The surface that the binder covers is made mostly of loops, with a short stretch of strand, and it mixes hydrophobic side chains with acidic and polar ones. It belongs to an FHA domain-containing protein from Cyanophyceae.

The target sequence is: MITCTACGYDQNLDNTEFCTICGSELPVAVATSPTTPHSTSPTIIQPTVLPTPETNYPPVDTQSYPGNTSTTAKLLPKQTNAPLPEFIIENNAVVGIFDQDTGPVDIDLETFFGGETVSRNHAEIYWESGMWKVKDLGSTNGVFIKNQGQTRFSSRITVPTLLKSDDEVAFGKVRFVFKNI

The starting design, a helical minibinder of 92 residues, is: PPEEPLDEEELEALREYLAILRKYFPVQARLVEMHYRESRTPEEFYEAIFRIYKVLLRNYPSDSVPRELLRIMFKFWEFYKRHKEERRRRQQ

Every structure and outcome here is a prediction model's reading of the interface, not a laboratory measurement. Each variant is built from and compared with the reference, the best design so far. Substitutions are always in the binder.

The variant p.Glu47Leu ranks about level with the starting design, which cannot be placed on the target with confidence. The new leucine, in helix 3, rests against target Gln100, but there is no reliable earlier contact to compare it with. The starting design remains the reference.

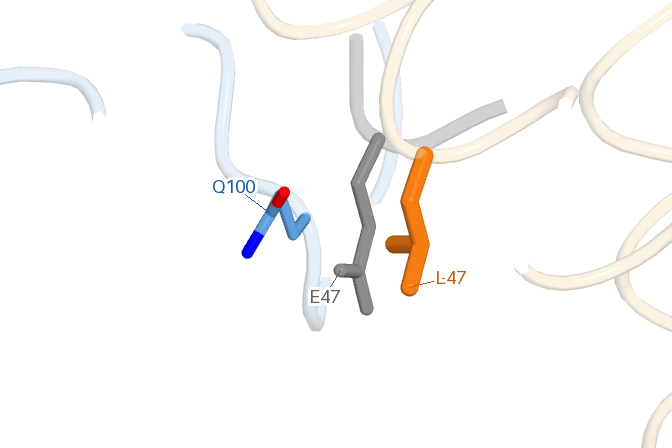
The p.Glu47Leu site, with the old side chain in gray, the new one in orange and target Gln100 in blue. Dashes in these pictures mark polar contacts in a single prediction; the text goes by what most predictions agree on, which may be fewer bonds.

With p.Tyr60Leu, the modelled interface improves greatly. The previously uncertain binder now has a defined position, with this loop residue packed against target Leu84. A compact aliphatic side chain may fit that hydrophobic neighbor more easily than a large ring with a polar tip. This variant becomes the reference.

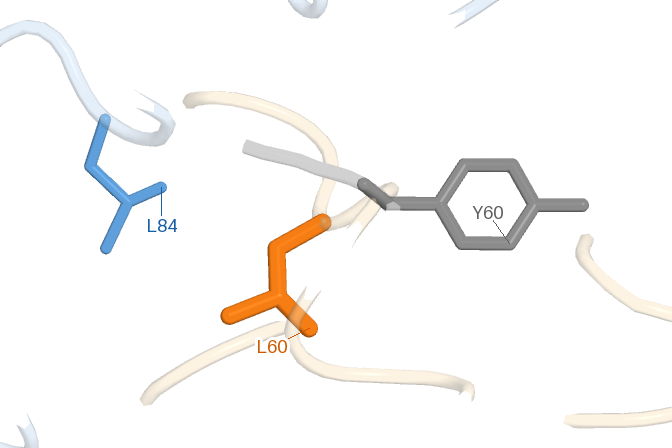
The p.Tyr60Leu site beside target Leu84, with the old binder laid onto the new pose.

The pair p.Asn59Lys/p.Phe74Arg is predicted to bind worse. Binder position 59 has no consistent target contact before or after. In helix 4, Arg74 keeps the phenylalanine's contact with target Pro104 and adds a salt bridge to target Asp106 as the binder shifts. A new salt bridge thus need not mean a better design, though neither substitution can be blamed alone. Both are dropped.

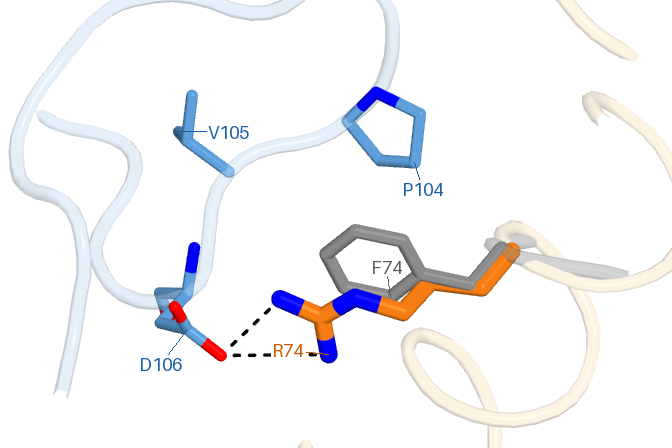
The p.Phe74Arg site with target Pro104, Val105 and Asp106, the old binder superposed on the new pose.

The variant p.Pro66Arg ranks far higher. Proline, in helix 4, only grazes target Leu84, whereas arginine lies against target Leu84 and Phe87 and hydrogen-bonds to the backbone of target Asp106. It probably suits this spot because its hydrocarbon stem can cover nonpolar surface while its tip donates a hydrogen bond. The binder also repositions, trading contacts elsewhere. Arg66 joins Leu60 in the reference.

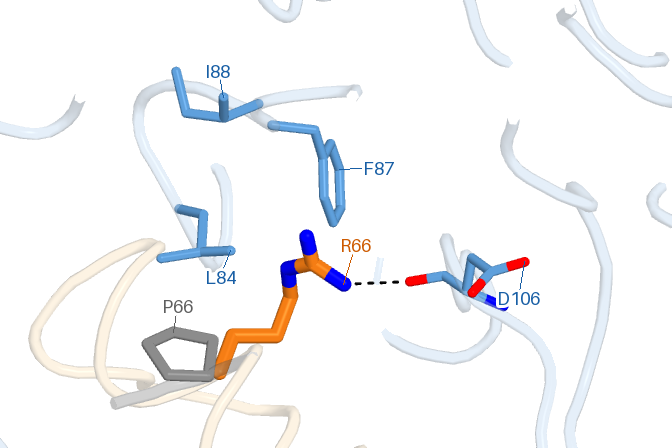
The p.Pro66Arg site with target Leu84, Phe87, Ile88 and Asp106, the old binder overlaid on the new pose.

Under p.Asn59Phe/p.Arg66Gly, the modelled interface deteriorates sharply. Binder residue 59 loses a faint touch on target Pro83, and glycine keeps none of the arginine's contacts with target Leu84, Phe87 and Asp106. Losing the arginine is the likelier cause, especially as glycine also tends to loosen helices, but the substitutions are not tested separately. The reference stands.

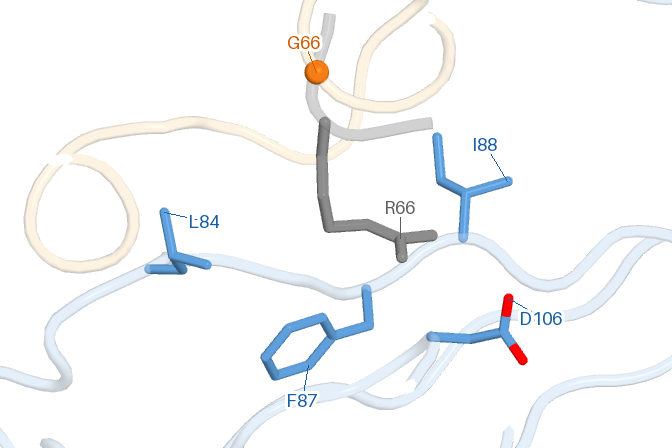
The p.Arg66Gly site with target Leu84, Phe87, Ile88 and Asp106.

Introducing p.Pro26Ala leaves the ranking essentially unchanged. Neither residue at this helix 2 position engages the target steadily, which may be why the exchange matters little, even though binder Lys54 loses its packing against target Glu110. Proline stays.

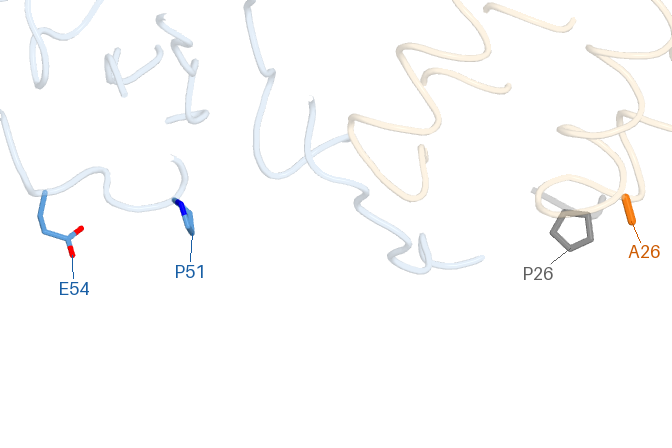
The p.Pro26Ala site with target Pro51 and Glu54.

The variant p.Ile52Leu is predicted to bind about as well as the reference. Isoleucine, in helix 3, sits against target Ile21, while its isomer only brushes target Ile21 and Cys22. Other contacts in that region fade as binder Lys54 gains packing on target Phe98, possibly an even trade. The substitution is not kept.

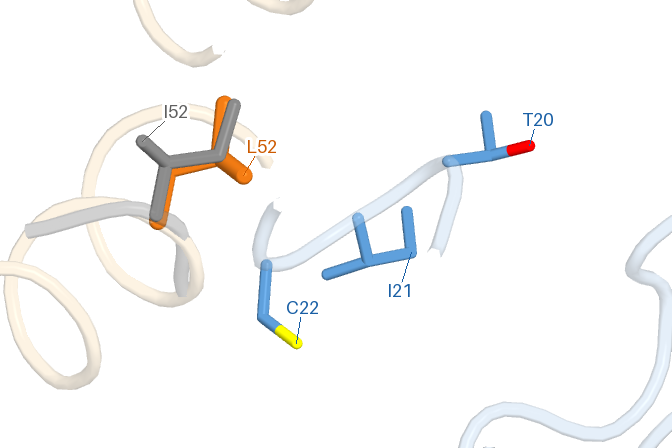
The p.Ile52Leu site with target Thr20, Ile21 and Cys22.

With p.Asp63Phe, the design ranks lower. Aspartate, in helix 4, lies against the target strand at Phe87 and Ile88 and hydrogen-bonds to the Ile88 backbone. Phenylalanine retains only the packing on Ile88, and the binder moves. This strand seems to favor a small hydrogen-bond acceptor over extra hydrophobic bulk, so aspartate stays.

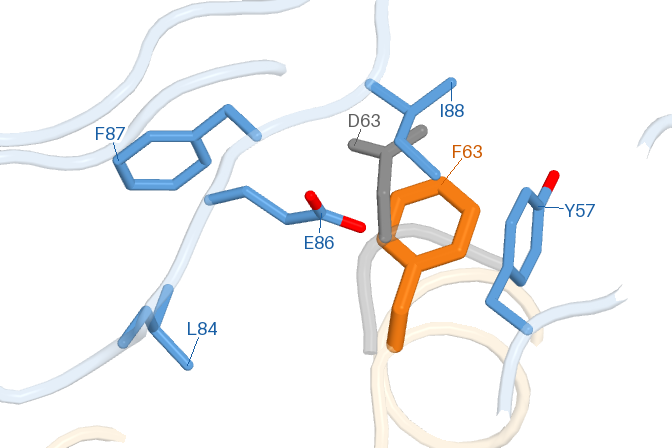
The p.Asp63Phe site with target Leu84, Glu86, Phe87 and Ile88.

Predicted binding holds steady with p.Val27Glu. In helix 2, valine skims target Cys22 and Gly23, and glutamate skims target Ile21 instead. The binder shifts, and its Gln28 and Leu31 lose contacts around target Cys22 at no evident cost, suggesting that this patch contributes little. The reference is unchanged.

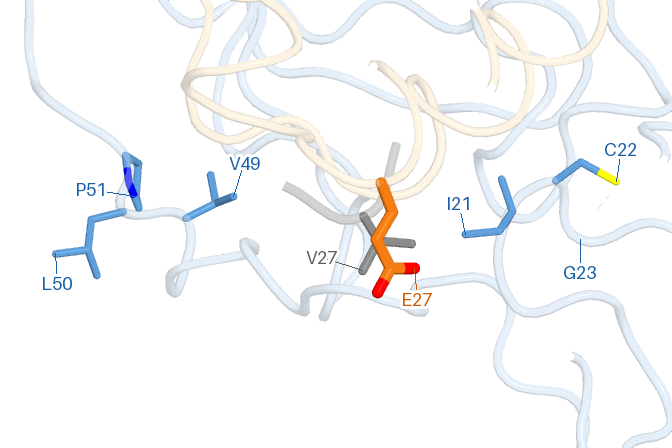
The p.Val27Glu site with target Ile21, Cys22 and Gly23.

The variant p.Ser62Met ranks alongside the reference. Serine in this binder loop only just reaches target Leu84, and methionine merely adds a glancing contact with target Thr52 in a shifted pose. The longer side chain apparently finds nowhere to settle, and it is not adopted.

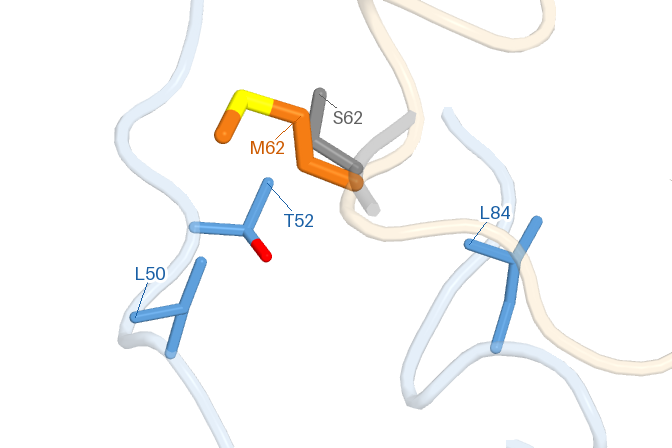
The p.Ser62Met site with target Leu50, Thr52 and Leu84, the old binder laid onto the new pose.

Making p.Leu57Tyr gives a design predicted to bind worse. Leucine, in helix 3, leans on target Asp108 while its backbone hydrogen-bonds to target Thr111. Tyrosine still meets Asp108 and bonds to that residue's backbone, but the Thr111 bond disappears and contacts elsewhere rearrange. The larger ring may be harder to accommodate against this target loop. Leucine is retained.

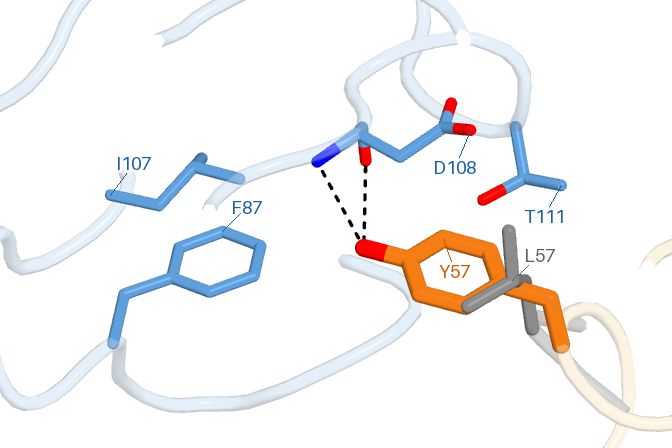
The p.Leu57Tyr site with target Phe87, Ile107, Asp108 and Thr111.

The combination p.Glu47His/p.Arg66Thr ranks far lower. Binder residue 47 stays at the fringe of target Gln100 in either form. Threonine at 66, however, hardly reaches target Leu84 and gives up target Phe87 and Asp106 as the binder shifts. Histidine may contribute, but the result fits the proline and glycine designs: short side chains seem unable to span this site. Neither substitution is kept.

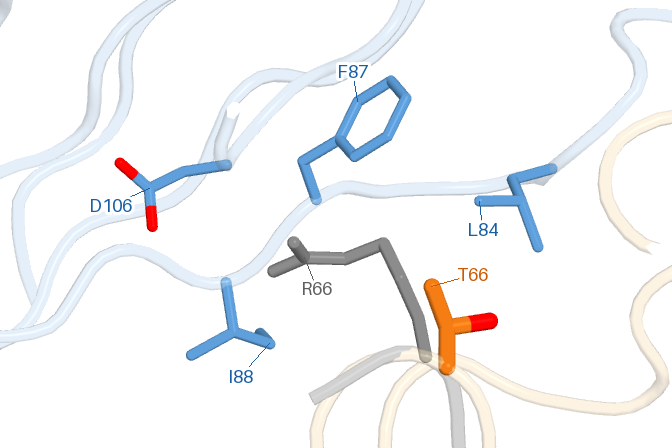
The p.Arg66Thr site with target Leu84, Phe87, Ile88 and Asp106.

With p.Val27Glu/p.Leu70Val, the design is predicted to bind better. The local contacts do not explain why: binder residue 27 loses its light touch on the target, and in helix 4, Leu70's packing on target Asp106 gives way to faint contacts with target Val105 and Asp106. The binder resettles, however, bringing its Tyr53 and Lys54 against target Phe98 and letting its Arg66 hydrogen-bond to the target Ile88 backbone, while contacts with target Tyr9 and Thr20 are lost. Since p.Val27Glu alone is neutral, the smaller residue at 70 may permit this fit, by itself or together with Glu27. Both enter the reference.

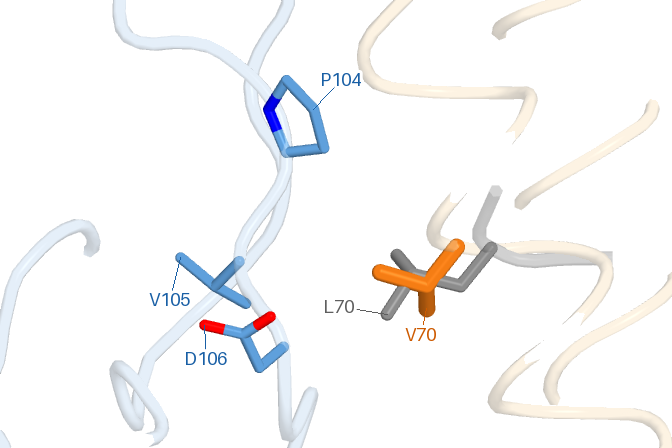
The p.Leu70Val site with target Pro104, Val105 and Asp106.

The modelled interface is about equally good with p.Phe50Trp. Either ring, projecting from helix 3, lies against target Phe98 and Gln100. The binder shifts and its Arg58 reaches target Thr111, but the larger aromatic brings no clear benefit and is not carried forward.

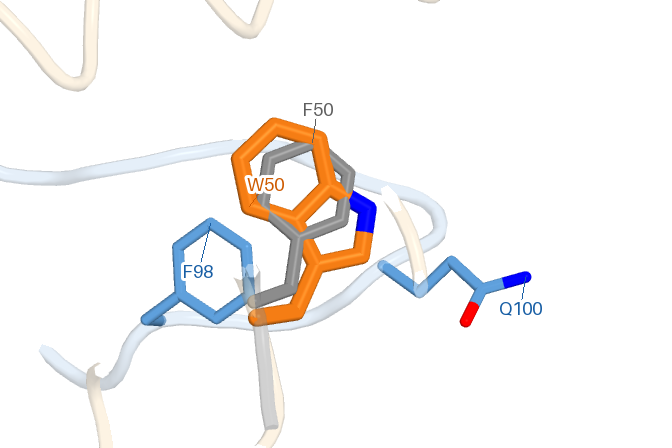
The p.Phe50Trp site with target Phe98 and Gln100.

At the same position, p.Phe50Ile ranks lower. Isoleucine keeps target Phe98 but loses target Gln100, and binder Arg67 comes away from target Ile88 as the pose changes. Taken with tryptophan, this suggests that a broad aromatic face spans the site better than a shorter, branched chain. Phenylalanine stays.

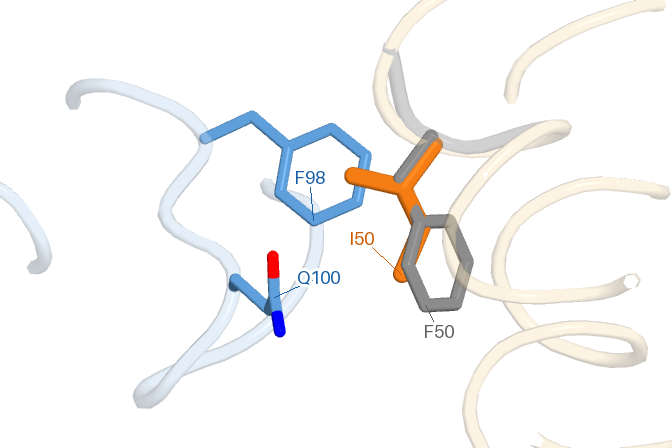
The p.Phe50Ile site with target Phe98 and Gln100, the old binder superposed on the new pose.

The variant p.Phe74Lys is predicted to bind much like the reference. Phenylalanine covers target Pro104 and Val105, whereas lysine keeps Pro104 and forms a salt bridge with target Asp106. That charge pair, along with new packing by binder Val70 and Met73, may just offset the lost ring. The reference stands.

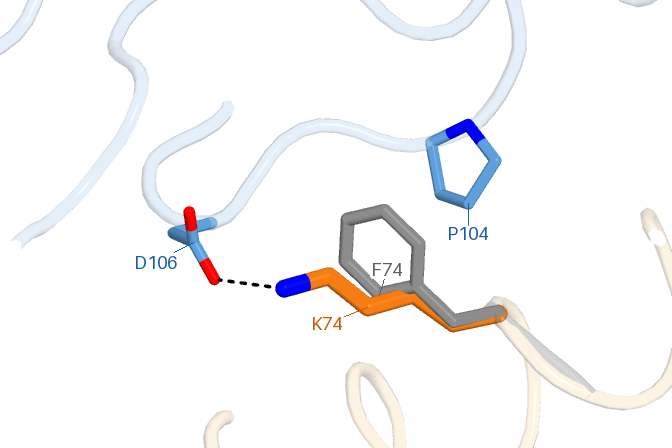
The p.Phe74Lys site with target Pro104 and Asp106, the old binder overlaid on the new pose.

After p.Met73Phe, the ranking scarcely moves. The ring, in helix 4, preserves methionine's contact with target Phe98 and adds target Pro104. Meanwhile, binder Tyr53 leaves target Phe98 and binder Arg66 loses its bond to target Ile88, so gains and losses may cancel. Methionine is retained.

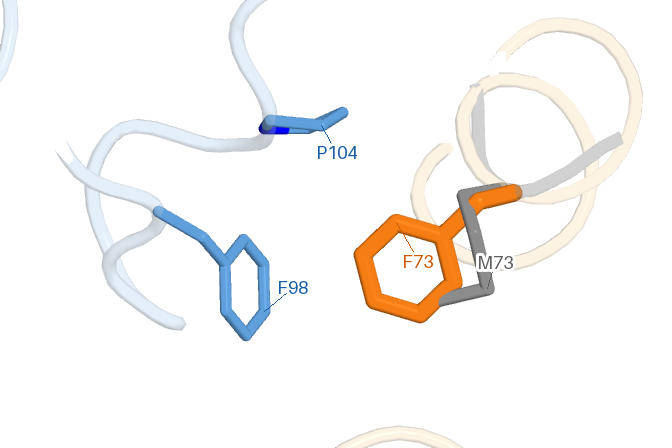
The p.Met73Phe site with target Phe98 and Pro104, the old binder laid onto the new pose.

With p.Lys54Arg, predicted binding is about the same. Both side chains reach from helix 3 to lie against target Phe98 and form a salt bridge with target Glu110, although only lysine hydrogen-bonds to the Phe98 backbone. Their shared length and positive charge plausibly make them interchangeable here. Lysine stays.

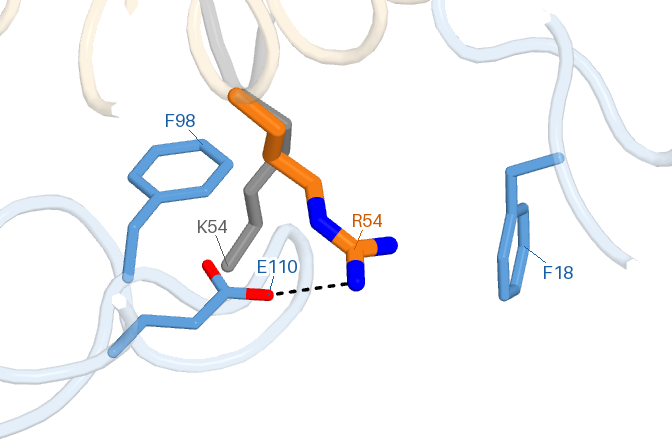
The p.Lys54Arg site with target Phe18, Phe98 and Glu110, the old binder superposed on the new pose.

The best design overall carries p.Val27Glu/p.Tyr60Leu/p.Pro66Arg/p.Leu70Val. It ranks far higher than the start, and its interface is predicted with confidence.

Its sequence is: PPEEPLDEEELEALREYLAILRKYFPEQARLVEMHYRESRTPEEFYEAIFRIYKVLLRNLPSDSVRRELVRIMFKFWEFYKRHKEERRRRQQ

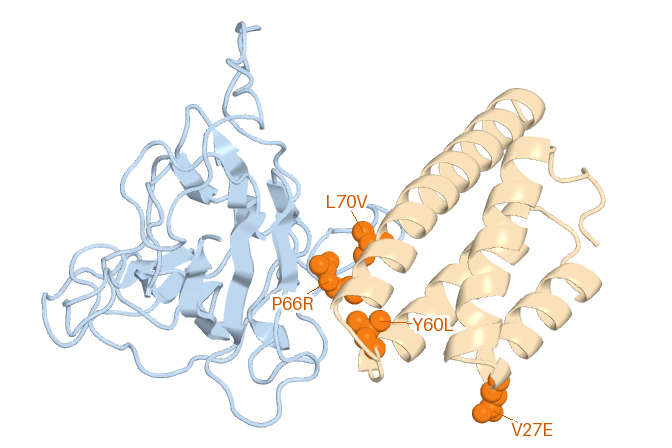
The whole final complex, with the target in pale blue, the binder in pale orange and side chains that differ from the start as orange spheres.

For this target, the predictions favor an interface carried by binder helices 3 and 4 and the loop between them. The largest gains come around target Leu84 and Phe87, from a leucine at binder position 60 and an arginine at 66 that combines packing with hydrogen bonds to the target backbone. Binder Asp63 supplies a hydrogen-bond acceptor for the target strand, and binder Leu57 fits against target Asp108. Around target Phe98, the models favor an aromatic ring at binder position 50 and a long, positive side chain at 54 that also reaches target Glu110. Valine is preferred to leucine at binder position 70, at least alongside Glu27. Binder Trp77 and Tyr80 hydrogen-bond to target Gln100, though no variant tests them.

Binder positions 26, 27, 52, 62 and 73 tolerate the single substitutions tried without clear gain, as does 74 with lysine. The predictions argue against a short side chain at 66, a hydrophobic ring at 63, tyrosine at 57 or 60, and trading the ring at 50 for isoleucine.